# A minibinder against a DUF1292 domain-containing protein

The starting design is a 67-residue minibinder that lays two helices across the strands and loops of a DUF1292 domain-containing protein.

Target sequence: MIRYGDEAWAELKFTKFAYKIEKRDNQWVDVYLTVETAEATPLPLDIIDFKIMVICTHEGHPIQLVTLDEDCDCEYQLTEWEKDQINAFIRSAEINEAIKTKASLVE

Starting design: SFPEELSEEDFREFMPILRSLAAYREEWYRRHRRRRGRRPPPDFMQNPAFIRDTYEMFVDYIRARNQ

Predicted structure:
């Protein structure tokens, strides 16, 4: 991740995702991700409670990725490779079906 | 500069999506603001990085849908 205002950065390899899917409205579904990273690519030490909020269409297409720390927008930006890892997870058959199923529920 | 131009039809679809996401991010920011420390700008429609990232993901979405 690239820290806003810093020139030094390192790319994270994600080794595990845990997820929670929340239907936001008739247009958007939010997927909250928690992550495990490879030992060689630890999370920055100043992060307390890291999550990624993925805003998806009801068809399960990711349209925005938001980095959170303690449930607030954080100053770390994802690299293209980090985004690719996240989008691959979201688009995997199991997760994509779970998003579409949640989007179809009347709540 | 932005990648390839959208068709008029695709641009007509993109702009409402961008505005909806900007409004969502502004509302999220208001609800989840830290009391201390640095705050990001609240006007996402004036943020070139936000617009570019949304545009790139929208293009991927259109390509996937049109297959």
């Amino acid at each position: 991740m690239i820290r806003y205002g810093d020139e030094a950065w390192a790319e994270l390899k994600f080794t595990k995702f845990a997820y929670k899917i929340e239907k936001r409205d008739n247009q958007w579904v939010d997927v909250y991700l928690t992550v495990e990273t490879a030992e060689a690519t630890p999370l920055p030490l100043d992060i307390i409670d890291f999550k990624i909020m993925v805003i998806c269409t009801h068809e399960g297409h990711p349209i925005q990725l938001v980095t959170l720390d303690e449930d607030c927008d954080c100053e770390y930006q994802l690299t293209e490779w980090e985004k690719d890892q996240i989008n691959a997870f979201i688009r995997s058959a199991e997760i994509n079906e779970a998003i579409k199923t949640k989007a179809s529920l009347v709540e | 500069s932005f990648p390839e131009e959208l068709s008029e039809e695709d641009f007509r679809e993109f702009m409402p999506i961008l505005r909806s996401l900007a409004a969502y991010r502004e509302e999220w920011y208001r609800r989840h603001r830290r009391r201390r420390g640095r705050r990001p700008p609240p006007d996402f429609m004036q943020n070139p990085a936000f617009i570019r990232d949304t545009y790139e993901m929208f293009v991927d979405y259109i390509r996937a849908r049109n297959q």

On the binder's first helix, Ile17, Ser20 and Leu21 gather around target Trp28, while Tyr24, Arg25 and the binder's own Trp28 combine packing with polar contacts. On the second, Phe50, Thr54 and Met57 meet target Gln64, and Asp53 pairs with target Lys83.

All structures here are predicted, and all changes in binding are computed, not measured. Each design is made from the best so far, the incumbent.

## Y24W

The model predicts impaired binding for Y24W. Binder Tyr24 rests against target Arg24, Asp30 and Ile55 and hydrogen-bonds to Asp30. The bulkier indole may not fit there, although the variant cannot be placed reliably.

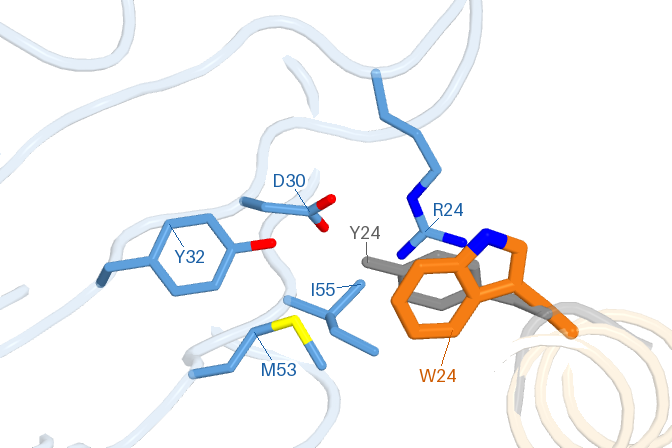
Y24W, with the old side chain gray, the new one orange, and target Arg24, Asp30 and Ile55 among the residues in blue. In every panel, a dashed line is a polar contact in that particular model; the discussion ignores those that don't recur across predictions.

## F50R

Under F50R, interaction with the target is expected to be strongly disfavoured. Binder Phe50 lies against target Gln64. No dependable structure emerges for arginine, but a flexible, charged chain is plausibly a poor substitute for a flat ring.

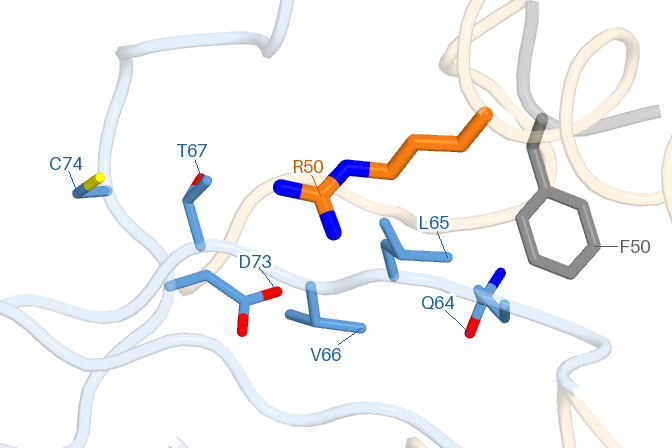
F50R beside target Gln64, Val66 and Asp73.

## D53F+M57H

In the model, D53F+M57H seems to hurt binding. It removes the acid that pairs with target Lys83 and the methionine that spans target Pro62 to Leu65. The new arrangement is uncertain, and either replacement could be responsible.

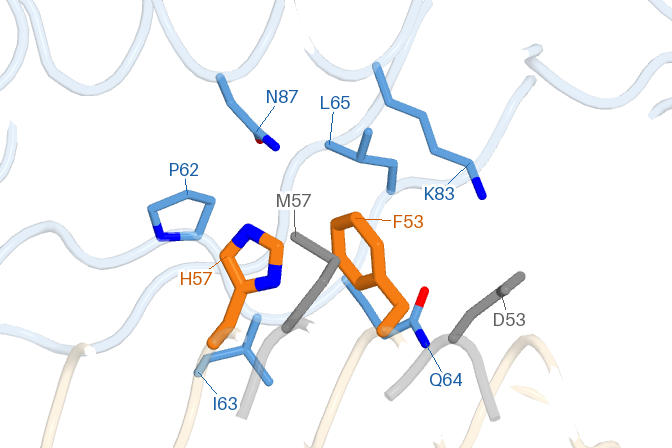
D53F+M57H with target Pro62 to Leu65 and Lys83.

## F50V

By the model's reckoning, F50V is a weaker binder than the incumbent. Valine only grazes target Gln64, and a new contact between binder Tyr61 and target Ile63 does not compensate. Phenylalanine's reach and broad face appear to matter beyond simple hydrophobicity.

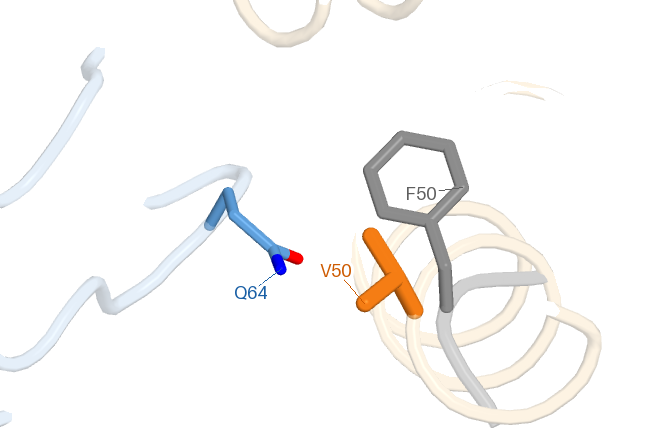
F50V beside target Gln64.

## R34E+Y61M

Upon R34E+Y61M, the complex is predicted to form about as readily. Binder residue 34 loses its salt bridge to target Glu70 and its contact with Cys72; binder Met61 keeps target His61 but leaves Thr57. The lost contacts seem dispensable, but the pair is not adopted.

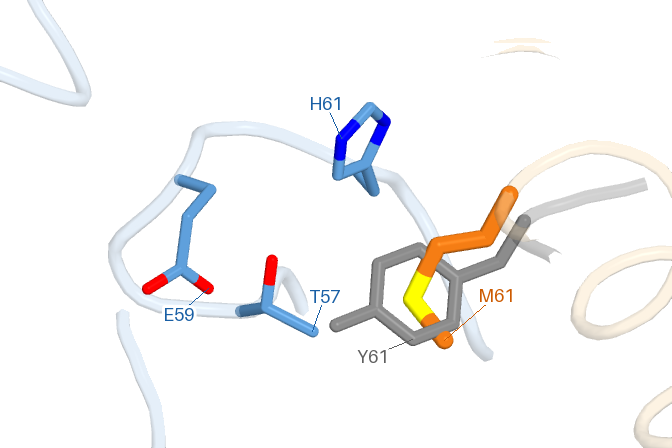
Y61M with target Thr57, Glu59 and His61.

## S20L

S20L merits a look because it greatly impairs predicted binding. Binder Ser20 hydrogen-bonds to target Gln27 and Trp28 and sits against the latter. Leucine may crowd this close approach, though its position is unresolved.

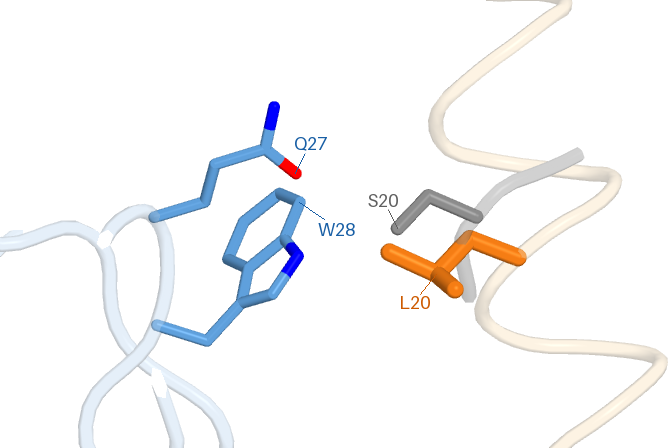
S20L beside target Gln27 and Trp28.

## L21Y

For L21Y, the model reports severely impaired binding. Binder Leu21 nestles among target Trp28, Ile55 and Ile63. The variant gives no trustworthy structure, but this nonpolar patch probably cannot house a longer ring with a polar tip.

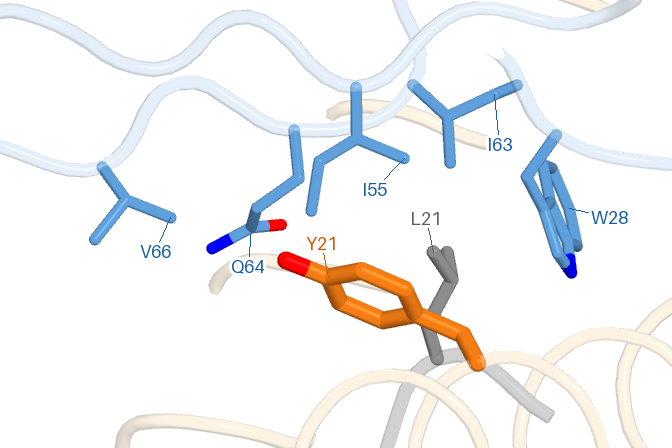
L21Y among target Trp28, Ile55 and Ile63.

## R25K+R38V

Under R25K+R38V, the interaction is predicted to be disfavoured. Binder Arg25 lies on target Val66 and forms a salt bridge with Asp73, whereas binder Arg38 has no lasting partner. Suspicion falls on the lysine, but neither replacement is isolated and the new contacts are unknown.

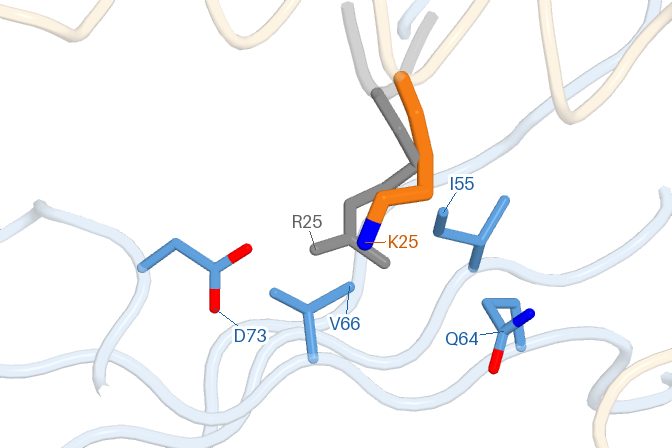
R25K with target Gln64, Val66 and Asp73.

## F44W+F58Y

F44W+F58Y appears to hurt computed binding. Before and after, binder residues 44 and 58 merely brush target Asp73 and Ile63, respectively. Binder Tyr61 gains contact with that isoleucine, so the contacts do not explain the decline.

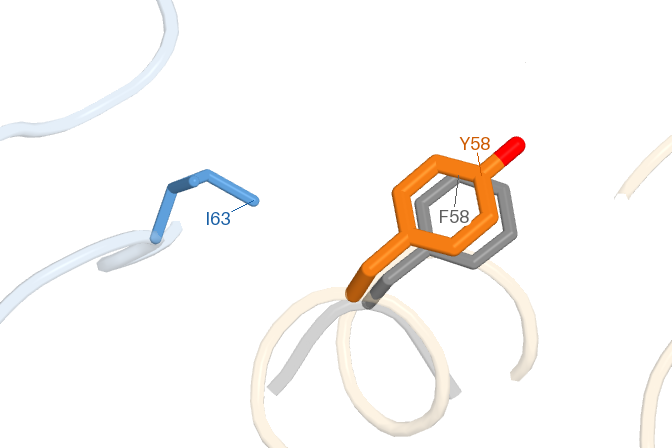
F58Y beside target Ile63.

## W28R

The model reckons W28R a stronger binder than the incumbent. The binder's tryptophan touches target Tyr32, Met53 and Leu68 and hydrogen-bonds to Asp73. Arginine keeps the Met53 and Leu68 contacts and bonds to the backbone of target Asp71, although binder Ser20 loses its hydrogen bonds.

An aliphatic stem with a positive tip plausibly suits a nonpolar patch bordered by an acidic loop. This design becomes the incumbent.

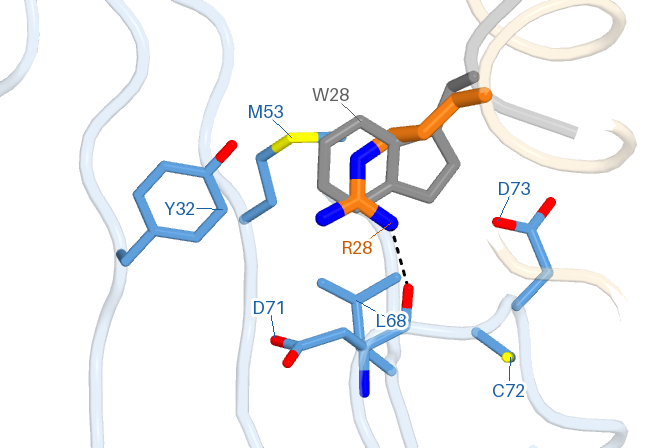
W28R with target Tyr32, Met53, Leu68, Asp71 and Asp73.

## S20V+R25E

Upon S20V+R25E, the modelled complex forms far less readily. Binder Val20 gains packing against target Trp28 and Ile55, but Glu25 keeps none of arginine's contacts with target Gln64, Val66 and Asp73. The binder shifts, and its Leu21 leaves target Trp28 and Ile55. Repulsion from Asp73 or added bulk at position 20 could contribute.

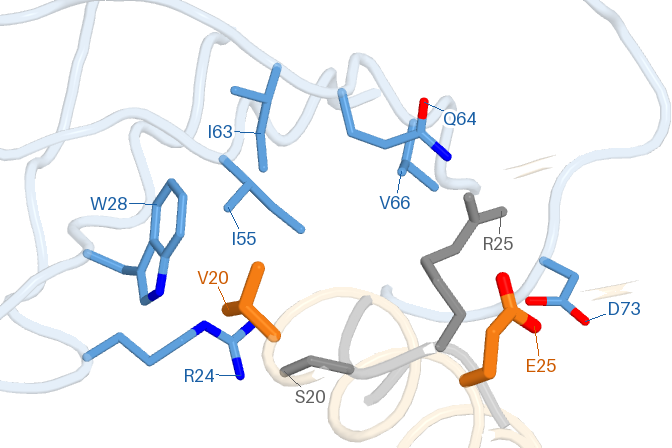
S20V+R25E with target Trp28, Ile55, Val66 and Asp73.

## D53E

D53E is of interest because it leaves predicted binding about where it is. The longer acid preserves the salt bridge to target Lys83, and binder Ser20 regains its hydrogen bond to target Trp28. The incumbent stays, with its aspartate.

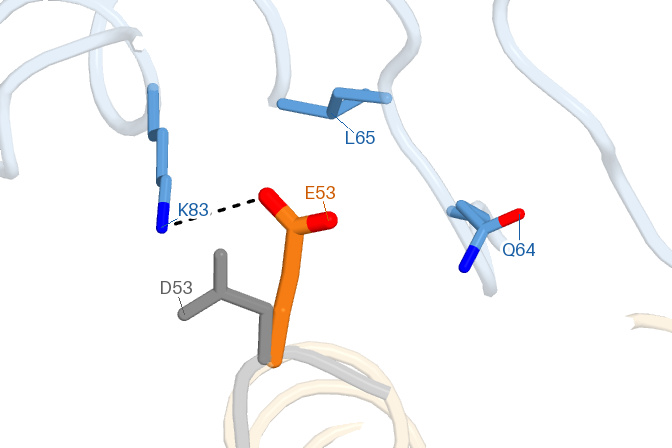
D53E near target Gln64, Leu65 and Lys83.

## R25M

The model's result for R25M is greatly impaired binding. Methionine retains target Val66 and reaches Met53, but gives up the hydrogen bond to Gln64 and the salt bridge to Asp73. Binder Arg28 also leaves target Leu68 and bonds to Tyr32. In this setting, a long side chain may fit poorly without arginine's polar anchors.

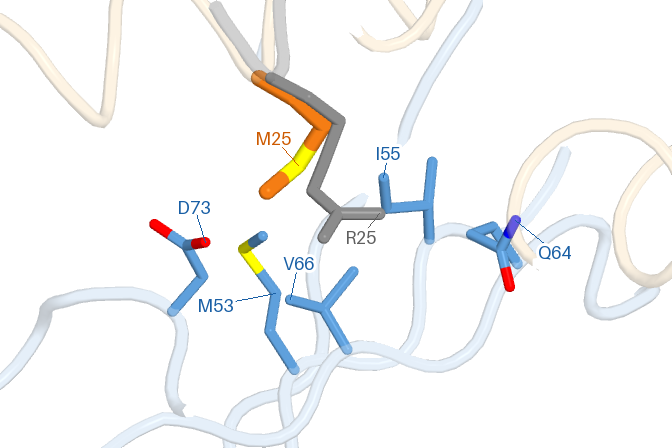
R25M with target Met53, Gln64, Val66 and Asp73.

## D60R

Under D60R, the interaction is expected to be essentially unaffected. Binder Asp60 skims target His61, whereas arginine forms salt bridges with target Glu80 and Asp84. Losses elsewhere, including the bridge from binder Arg34 to target Glu70, may offset these, and exposed ion pairs often yield little. The replacement is not kept.

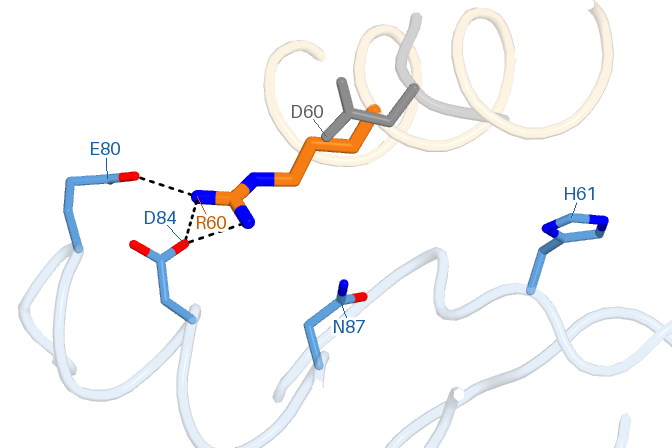
D60R with target His61, Glu80 and Asp84.

## Y24I+R25V

Y24I+R25V seems to help predicted binding greatly. Binder Ile24 keeps contact with target Arg24 but gives up Met53, Ile55 and the hydrogen bond to Asp30. Binder Val25 sits against target Val66 and Asp73 without arginine's polar bonds. Hydrogen bonds appear from binder Ser20 to target Trp28 and from binder Arg28 to target Tyr32, although Arg28 also nears the like charge of target Arg24.

Compact, branched side chains may let the helix settle more favourably, but neither replacement can be credited alone. Both join W28R in the new incumbent.

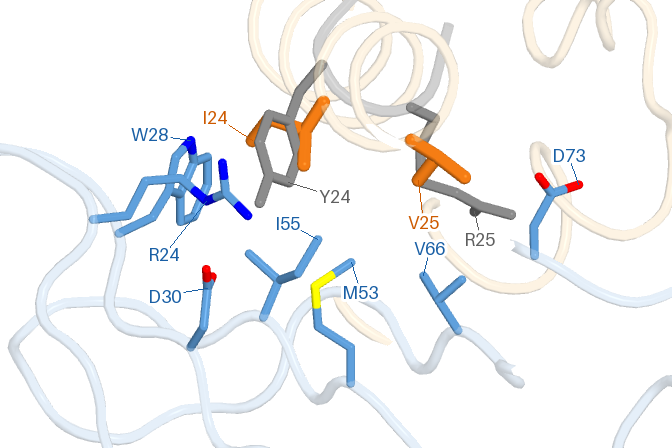
Y24I+R25V with target Arg24, Asp30, Val66 and Asp73.

## H32N+M57N

As the model judges it, H32N+M57N binds more weakly than the incumbent. Binder Asn32 keeps target Cys72 but loses Asp71. Binder Asn57 hydrogen-bonds to target His61 and Ile63, yet retains only Ile63 of methionine's broad footprint, and binder Val25 loses its packing. The new polar bonds may not repay the lost surface.

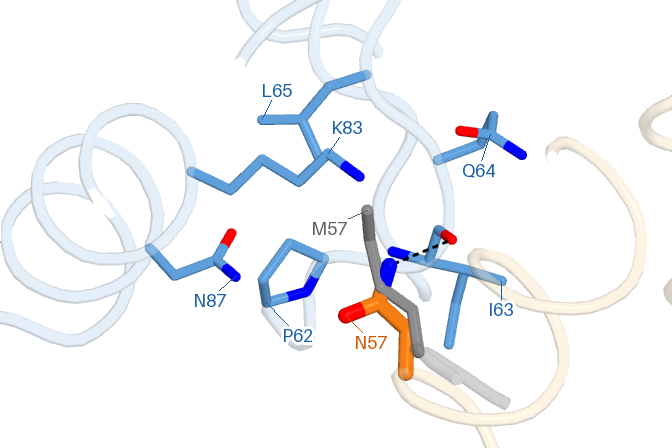
M57N alongside target Pro62 to Leu65.

## D53E+A64V

Upon D53E+A64V, the complex is predicted to form much less readily. Binder Glu53 keeps the salt bridge to target Lys83 and adds packing there and on Gln64, while binder residue 64 still scarcely reaches target His61. Across the interface, binder Val25 parts from target Val66 and Asp73.

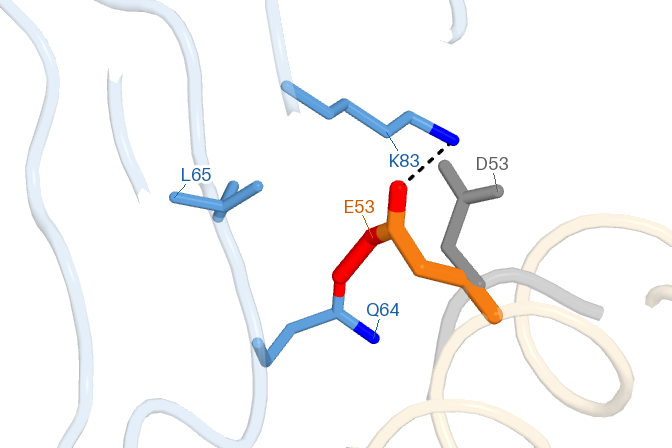
D53E with target Gln64, Leu65 and Lys83.

## D53E on the Y24I+R25V+W28R background

D53E alone deserves another look because it now sharply impairs computed binding, so A64V is not needed for such a loss. Again the glutamate holds target Lys83 and leans on Gln64 while binder Val25 loses its contacts. The extra methylene, tolerated earlier, may disturb how this incumbent is seated.

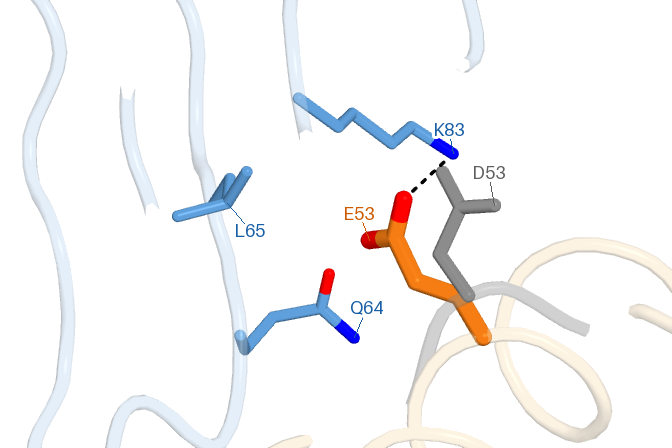
D53E beside target Gln64, Leu65 and Lys83.

## What the target asks of a binder

The best design overall is Y24I+R25V+W28R, predicted to bind far better than the start, with a confidently modelled interface.

Final design: SFPEELSEEDFREFMPILRSLAAIVEERYRRHRRRRGRRPPPDFMQNPAFIRDTYEMFVDYIRARNQ

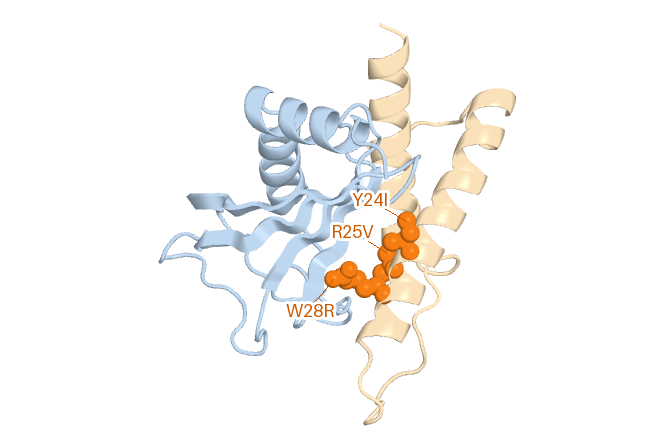
The final complex, with the target pale blue, the binder pale orange, and the side chains changed by Y24I+R25V+W28R as orange spheres.

On the binder's first helix, the predictions favour a small serine at 20 and leucine at 21 against target Trp28, the compact hydrophobic pair Ile24 and Val25, and arginine at 28 reaching across target Met53 and Leu68 to Asp71. On the second, they favour phenylalanine at 50 against target Gln64, the short acid Asp53 opposite target Lys83, and probably methionine at 57 along target Pro62 to Leu65.

They disfavour added bulk at binder positions 20, 21 and 24, methionine and probably an acid at 25, valine or arginine at 50, and glutamate at 53 once Ile24 and Val25 are present. Salt bridges at binder positions 34 and 60 make little predicted difference. The fit of both helices together appears to count for more than added polar contacts, so a replacement tolerated in one design needs reassessing in the next.